The target was the HIT domain-containing protein of Kitasatospora purpeofusca.

Target sequence: MNTGSEGSVVDAACRSDLGEYRCPLCEAGRGRGAVPLDRPWLESENGVVLPALGHLLRGHLLICSKEHHPNLLSAPDEIAEELLELLDETSGRLREAFGKDCFAFEHGFVGKNTEEIGCSIDHVHLHVIPLPAGTLDLARGWLTGFTPLKESGAADRQRYLLARVGADGDWLVSPDGMRVTHRHFLKLVDEEIGRTGRYDELLGVSGHLIEQTHEALGLRDGELPIRVPVRARHVYQERLTV

Starting minibinder sequence: MSEDERFLALFRRFSLAFVDFYEENKDKGSIYEIVREFLRGLRERGELEGFDFDEVADRFGRVMYKILLVF

The two are predicted to dock like this:
Amino acid sequence: MNTGSEGSVVDAACRSDLGEYRCPLCEAGRGRGAVPLDRPWLESENGVVLPALGHLLRGHLLICSKEHHPNLLSAPDEIAEELLELLDETSGRLREAFGKDCFAFEHGFVGKNTEEIGCSIDHVHLHVIPLPAGTLDLARGWLTGFTPLKESGAADRQRYLLARVGADGDWLVSPDGMRVTHRHFLKLVDEEIGRTGRYDELLGVSGHLIEQTHEALGLRDGELPIRVPVRARHVYQERLTV
Amino acid sequence: MSEDERFLALFRRFSLAFVDFYEENKDKGSIYEIVREFLRGLRERGELEGFDFDEVADRFGRVMYKILLVF
């Protein structure tokens, strides 16, 4: 049997519109996640913090919009700014819990995928991962050729890599025309932390790491996420300062 | 044992076998269709006793989608 049209198979396997299956990030953000901790741990007005189910290290979290926006740079500016601020608050909590600064990134591809690019769901999710200082130094090198995130600098808002190394770093975006894949930074982190098989994170190791992250952040088994005040109030305060 | 604990036990037991199955079958349909085919095999071997098939297939598929395909 020829699986035939490779575009069709890739589209079927990687559909952002899941047909009979709902967007798993929308569902998790509403408390209907696949496993008990697959629910918001922190939230802002328009954002949530979820565990990455493929947890690479303790502290591997996702920053997502509550509404279904395809990626960060396609979301309304206020939502995008709020998500980056929620990530800042989250990375600060991760630094306190783990004593490590964070690498943060987005694989910002939207639309139908090819086998070469891979796939991702079209619901914005920013990764934040605490990493050892030596690994953060290497990560700065992964961003060679990236440019500061300015609105005019992101030539293709539907096809980019976005990253920041450390809380004091700038948000940087991939150069125009760079080949984008949905696992780009995950593969680099995975290789650097010495994991020998892609399957190690599946066997409940991810589940144990998720539980360890939850506990290290001092979170209760209670149901309600921690509310985090972000950006909109900060912007008003600065504008109102005389 | 809670329903969540039973699901996690099933998932931990069979997730590696599923990933091998997925790699051999990934051009044959969506990950959810491939999950259902894999789980039908487990059901035939009596490994899904006490699970509602549609519920466990949906849940297994959502976890695998997020681990293997959502980046």

Every structure and outcome here came from computation, and none was measured experimentally.

A note first on D27N+V63Y+I67H: predicted binding went down. In the parent, the best design so far, V63 had rested on target A34 and I67 on target L53 and L202, while D27 had no steady contact. The mutant could not be placed with confidence. A bulky or polar ring may have suited those nonpolar contacts poorly, but no replacement could be singled out.

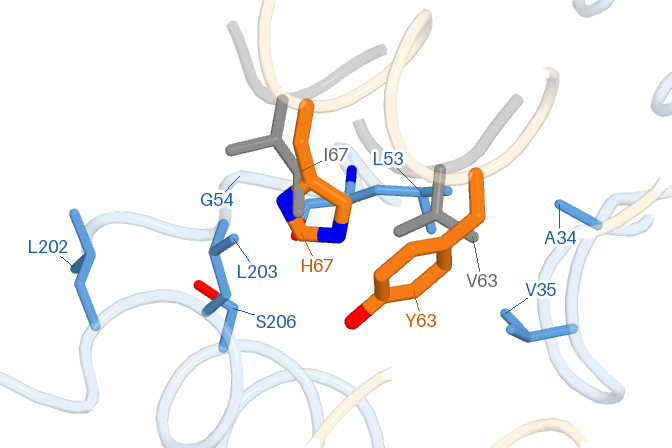
I67H and V63Y near target A34, L53 and L202, with old side chains gray, new ones orange and target residues blue. These views use one predicted model apiece and draw its polar contacts as dashes; a bond that most other predictions lack is treated as absent in the text.

We looked at I67Y alone, and the predicted call was reduced binding. The model again found no reliable pose. Tyrosine, like histidine, probably fitted between target L53 and L202 less well than the aliphatic isoleucine.

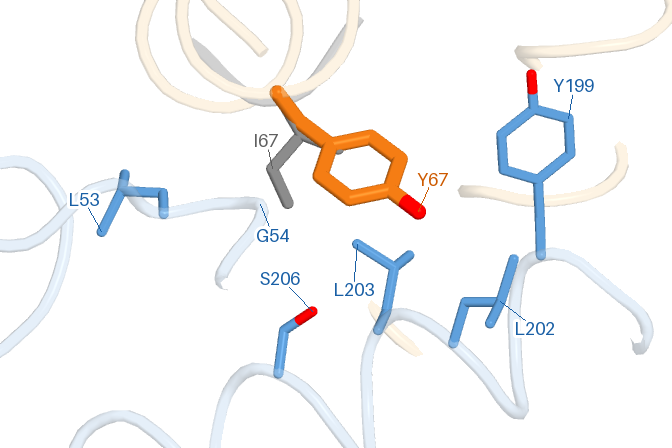
I67Y beside target L53, G54 and L202.

There was reason to expect that R59P made binding much weaker. R59 had lain against target A34 and hydrogen-bonded to its backbone. Proline cannot donate that bond and may also have bent the binder's third helix; its pose was uncertain.

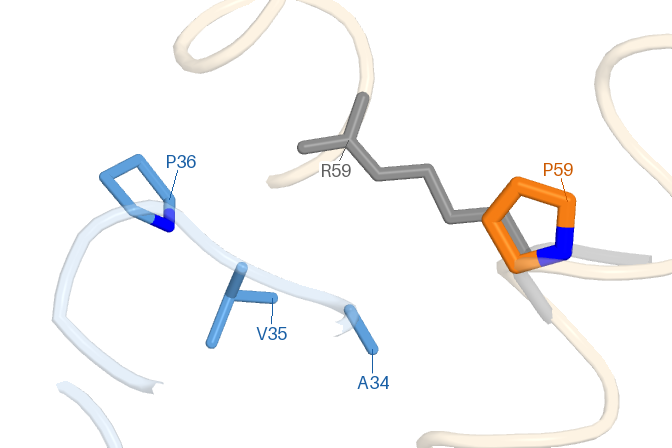
R59P, laid onto the parent's pose, near target A34, V35 and P36.

With L68V, predicted binding fell. L68 had only grazed target R183, so its contacts did not explain why the mutant lacked a dependable pose.

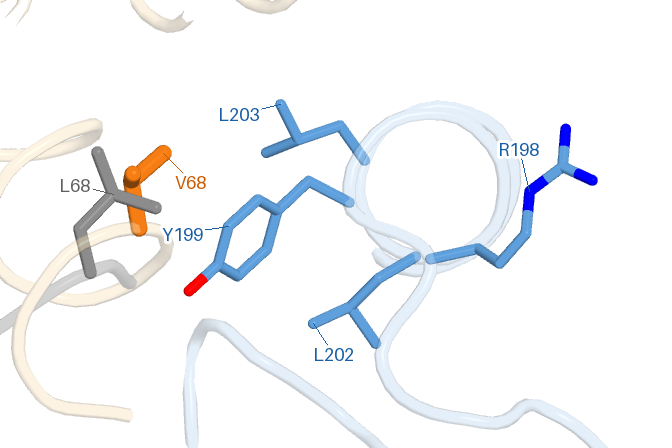
L68V near target R198, Y199 and L202.

For D4N+G29Q+Y65P, the prediction was reduced binding. D4 had touched target P36 and Y65 target I121, while G29 had no regular partner. No clear pose emerged, and another proline in the third helix was a plausible but unproven cause.

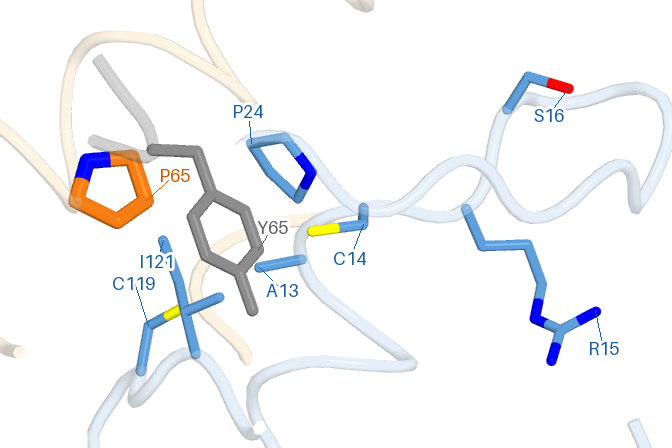
Y65P near target P24, C119 and I121.

L8I+R12Y+K28R was expected to bind more weakly. L8 and R12 had merely brushed target V35 and G204, respectively, and K28 had no lasting contact. With the mutant's placement uncertain too, the contacts offered little explanation.

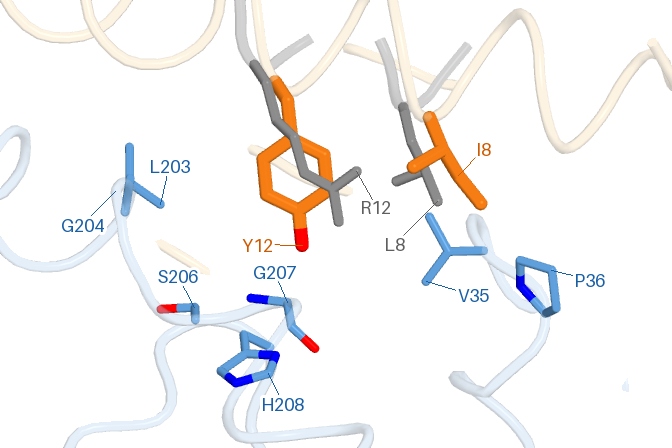
R12Y and L8I near target V35, P36 and G204.

On D58N+K66E+L69V, modelled binding went down. D58 and L69 had been marginal contacts, but K66 had lain across target P24 and L53 and formed a salt bridge with target D38. Glutamate would put like charges together, which may explain why no convincing pose was found. The starting design remained the parent.

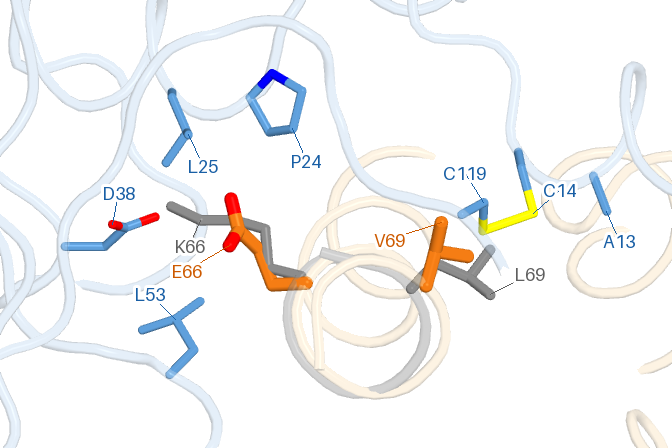
K66E and L69V, laid onto the parent's pose, near target P24, D38 and C119.

We looked at Y65H+L69T+F71N, and the predicted call was greatly enhanced binding. The binder shifted. H65 kept the tyrosine's contact with target I121 and added target P24, while T69 settled against target C119, which leucine had only skimmed. F71 had leaned on target R183; N71 touched both H182 and R183 and hydrogen-bonded through its backbone to target H125. Smaller, polar side chains apparently suited this histidine-rich region, though the credit was shared. This mutant became the parent.

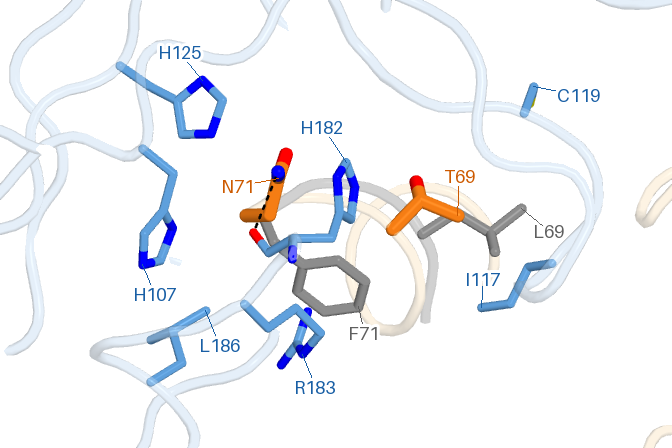
F71N and L69T near target C119, H125, H182 and R183.

There was reason to expect much weaker binding from D58E+K66P+N71S. In an altered pose, E58 just reached target R22, and S71 traded the bond to target H125 for bonds to H107, S120 and H182. P66, however, lost the salt bridge to target D38 and the contact with target L53. That loss, along with proline's strain on a helix, may have outweighed the new bonds.

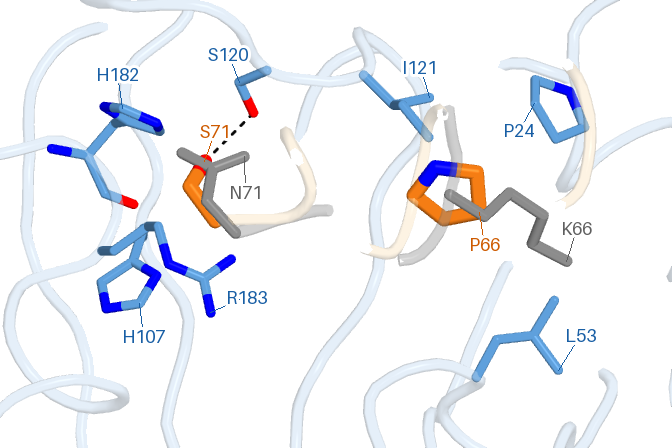
N71S and K66P near target P24, L53, H107 and H182.

With R12F+S15P+L16W, predicted binding dropped sharply. R12 had hydrogen-bonded to target V205 and H208 and paired with target E211, none of which phenylalanine's ring could reproduce. S15 and L16 had both touched target L202; after the pose moved, P15 met target L203 and W16 target D200. The first helix seemed to have been dislodged.

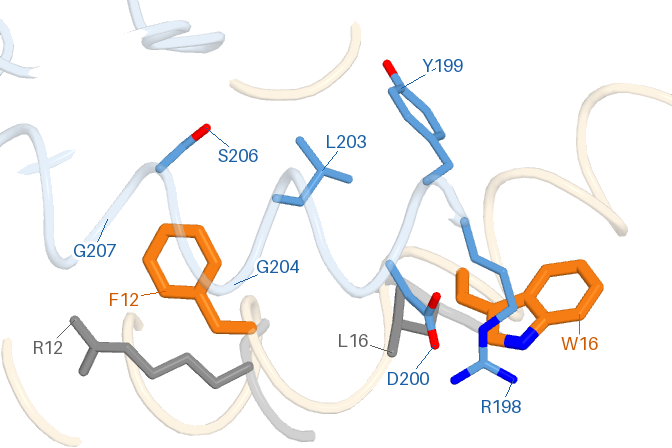
R12F and L16W near target D200, L203 and G204.

For V19A, the prediction was enhanced binding. Valine had touched target L202, whereas alanine held no steady contact. Elsewhere, binder E23 gained a contact with target R198 and binder N71 lost one with target H182. These changes did not clearly explain the gain, although alanine favors helices more than valine does. V19A was carried forward.

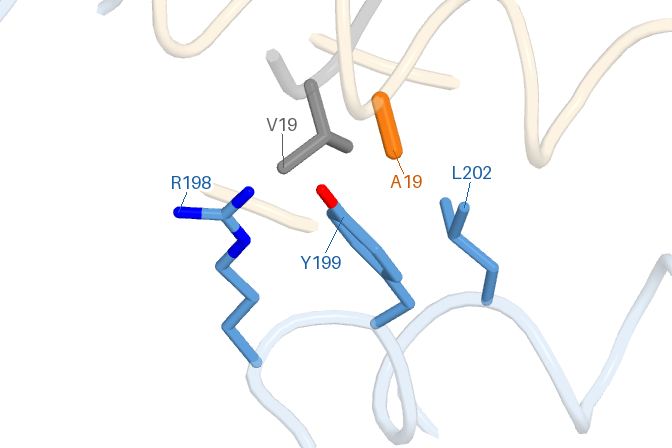
V19A near target R198, Y199 and L202.

V70Y was expected to make binding far weaker. Valine had rested on target L62. Tyrosine reached target A52, H125 and H127 as well and bonded to the backbone of target L53, but the binder moved, separating its T69 from target I121 and its R12 from target E211. The large ring apparently won its contacts at the expense of the overall fit.

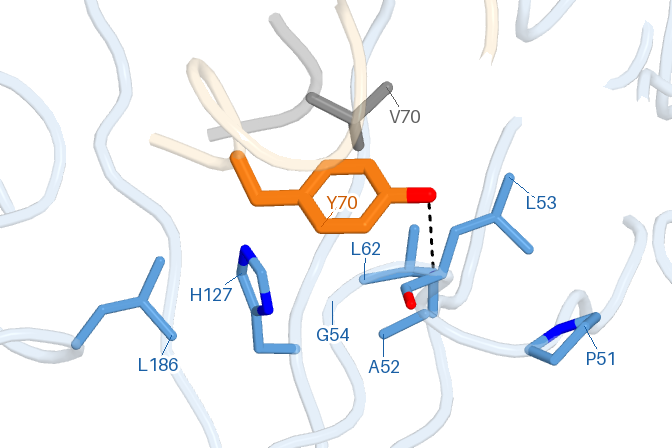
V70Y among target A52, L53, L62 and H127.

A note on T69I: computed binding went down. Threonine had touched target A13 and I121 and shared a backbone hydrogen bond with I121. In a shifted pose, isoleucine kept none of these and bonded through its backbone to target H182. Since both residues are branched, threonine's smaller size or its hydroxyl probably mattered.

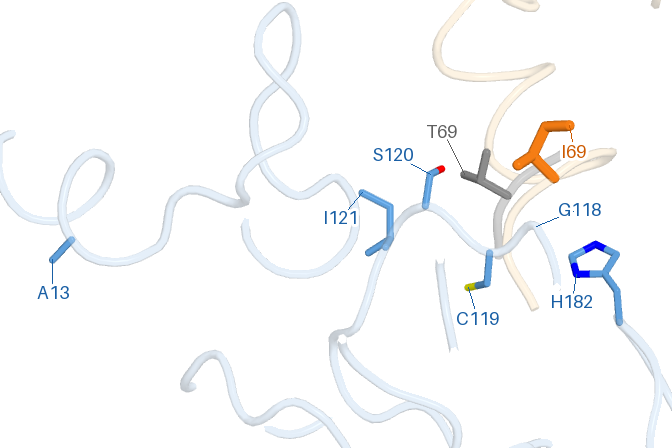
T69I near target A13, I121 and H182.

We looked at D27N+R59V+M64D, and the model called for greatly reduced binding. N27 stayed peripheral, and V59 lost arginine's bond to the backbone of target A34. M64 had covered target L202, whereas D64 met target Y199. Removing a hydrogen bond and putting a charge by a nonpolar patch could both have hurt, despite new contacts between other binder residues and target A13.

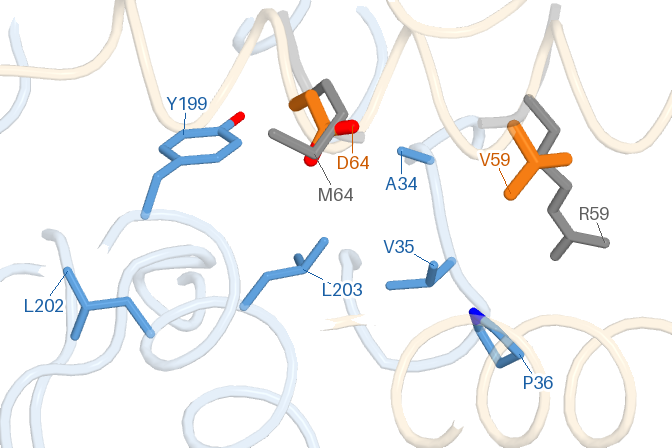
M64D and R59V near target A34, Y199 and L202.

There was reason to expect that F11Y+L16M+R59L made binding much weaker. Y11 gave up a faint contact with target L202, while M16 gained one with target L203, and binder T69 lost its packing against target I121. Like proline and valine, leucine at 59 could not bond to target A34, a possible common thread in these mutants.

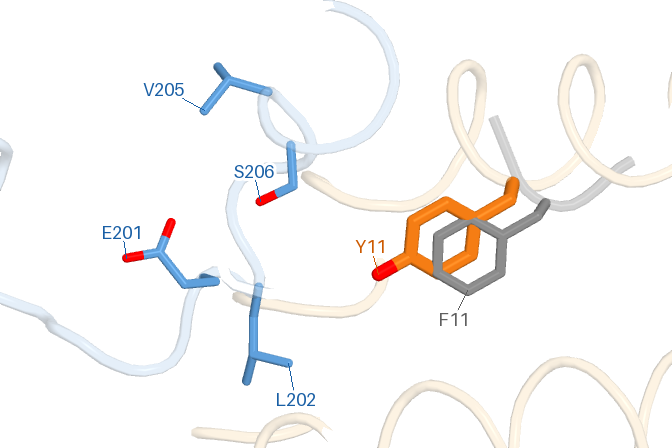
F11Y near target L202, V205 and S206.

With D58N+R62A+K66R, predicted binding went up. N58 grazed target E20, and A62 largely gave up arginine's contact with target A34. R66 kept the lysine's salt bridge to target D38 and its contacts with P24 and L53, then added target L25, I121 and a hydrogen bond to the backbone of P51. The pose adjusted, and binder H65 bonded to the backbone of target C119. Arginine's longer reach was a plausible contributor, though it was never tested alone. This mutant became the parent.

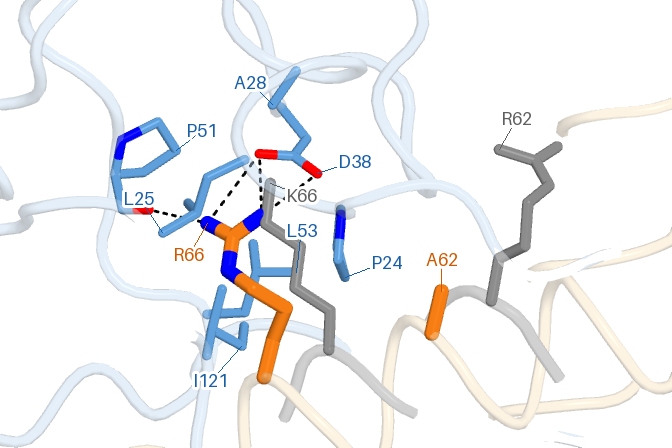
K66R and R62A near target L25, D38, P51 and L53.

For F11D+R12W+Y32D, the prediction was greatly reduced binding. D11 lost the ring's contact with target V205, and W12 lost the bond to the backbone of target S206. D32 abandoned target C14 and Y21 for hydrogen bonds to S16 and D17. The binder slid, and its L8 left target V35 and P36. The new polar contacts seemed a poor exchange for the lost packing.

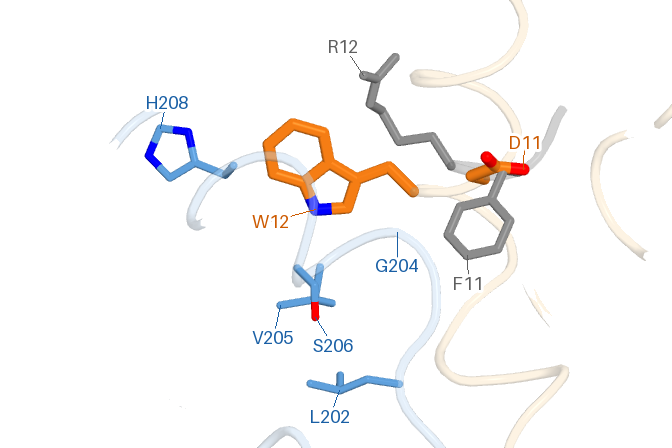
R12W and F11D near target G204, V205 and S206.

The best design overall was therefore V19A+D58N+R62A+Y65H+K66R+L69T+F71N, which had a confidently modelled interface and was predicted to bind far better than the start.

Final sequence: MSEDERFLALFRRFSLAFADFYEENKDKGSIYEIVREFLRGLRERGELEGFDFDEVANRFGAVMHRILTVN

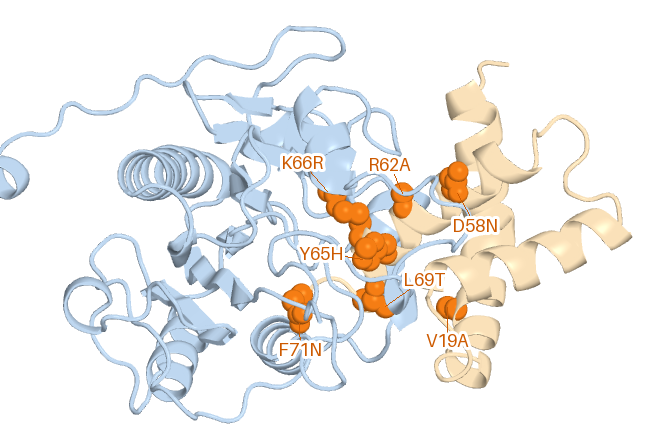
The final complex, with the target pale blue, the binder pale orange and side chains that differ from the start as orange spheres.

So what did this target want? The predictions favored an interface carried by the binder's third helix and tail. They favored a long, positive side chain at 66 to pair with target D38, arginine at 59 for the backbone of target A34, and aliphatic residues at 64 and 67 against target L202. At the tip they favored compact polar residues: in the final model, H65 and T69 bonded to the backbone of target C119, and N71 to target H107 and S120, with a small nonpolar V70 between them.

Support came from binder L8 on target V35 and P36, F11 on V205, L16 on Y199 and L202, and Y32 on C14 and Y21, along with hydrogen-bonding arginine at 12 and small alanine at 19. The predictions disfavored proline at 59, tyrosine at 67 or 70, valine at 68 and isoleucine at 69. Less certainly, because they came with other replacements, they also argued against other helical prolines, aromatic rings at 12 and acidic residues at 11, 32, 64 or 66.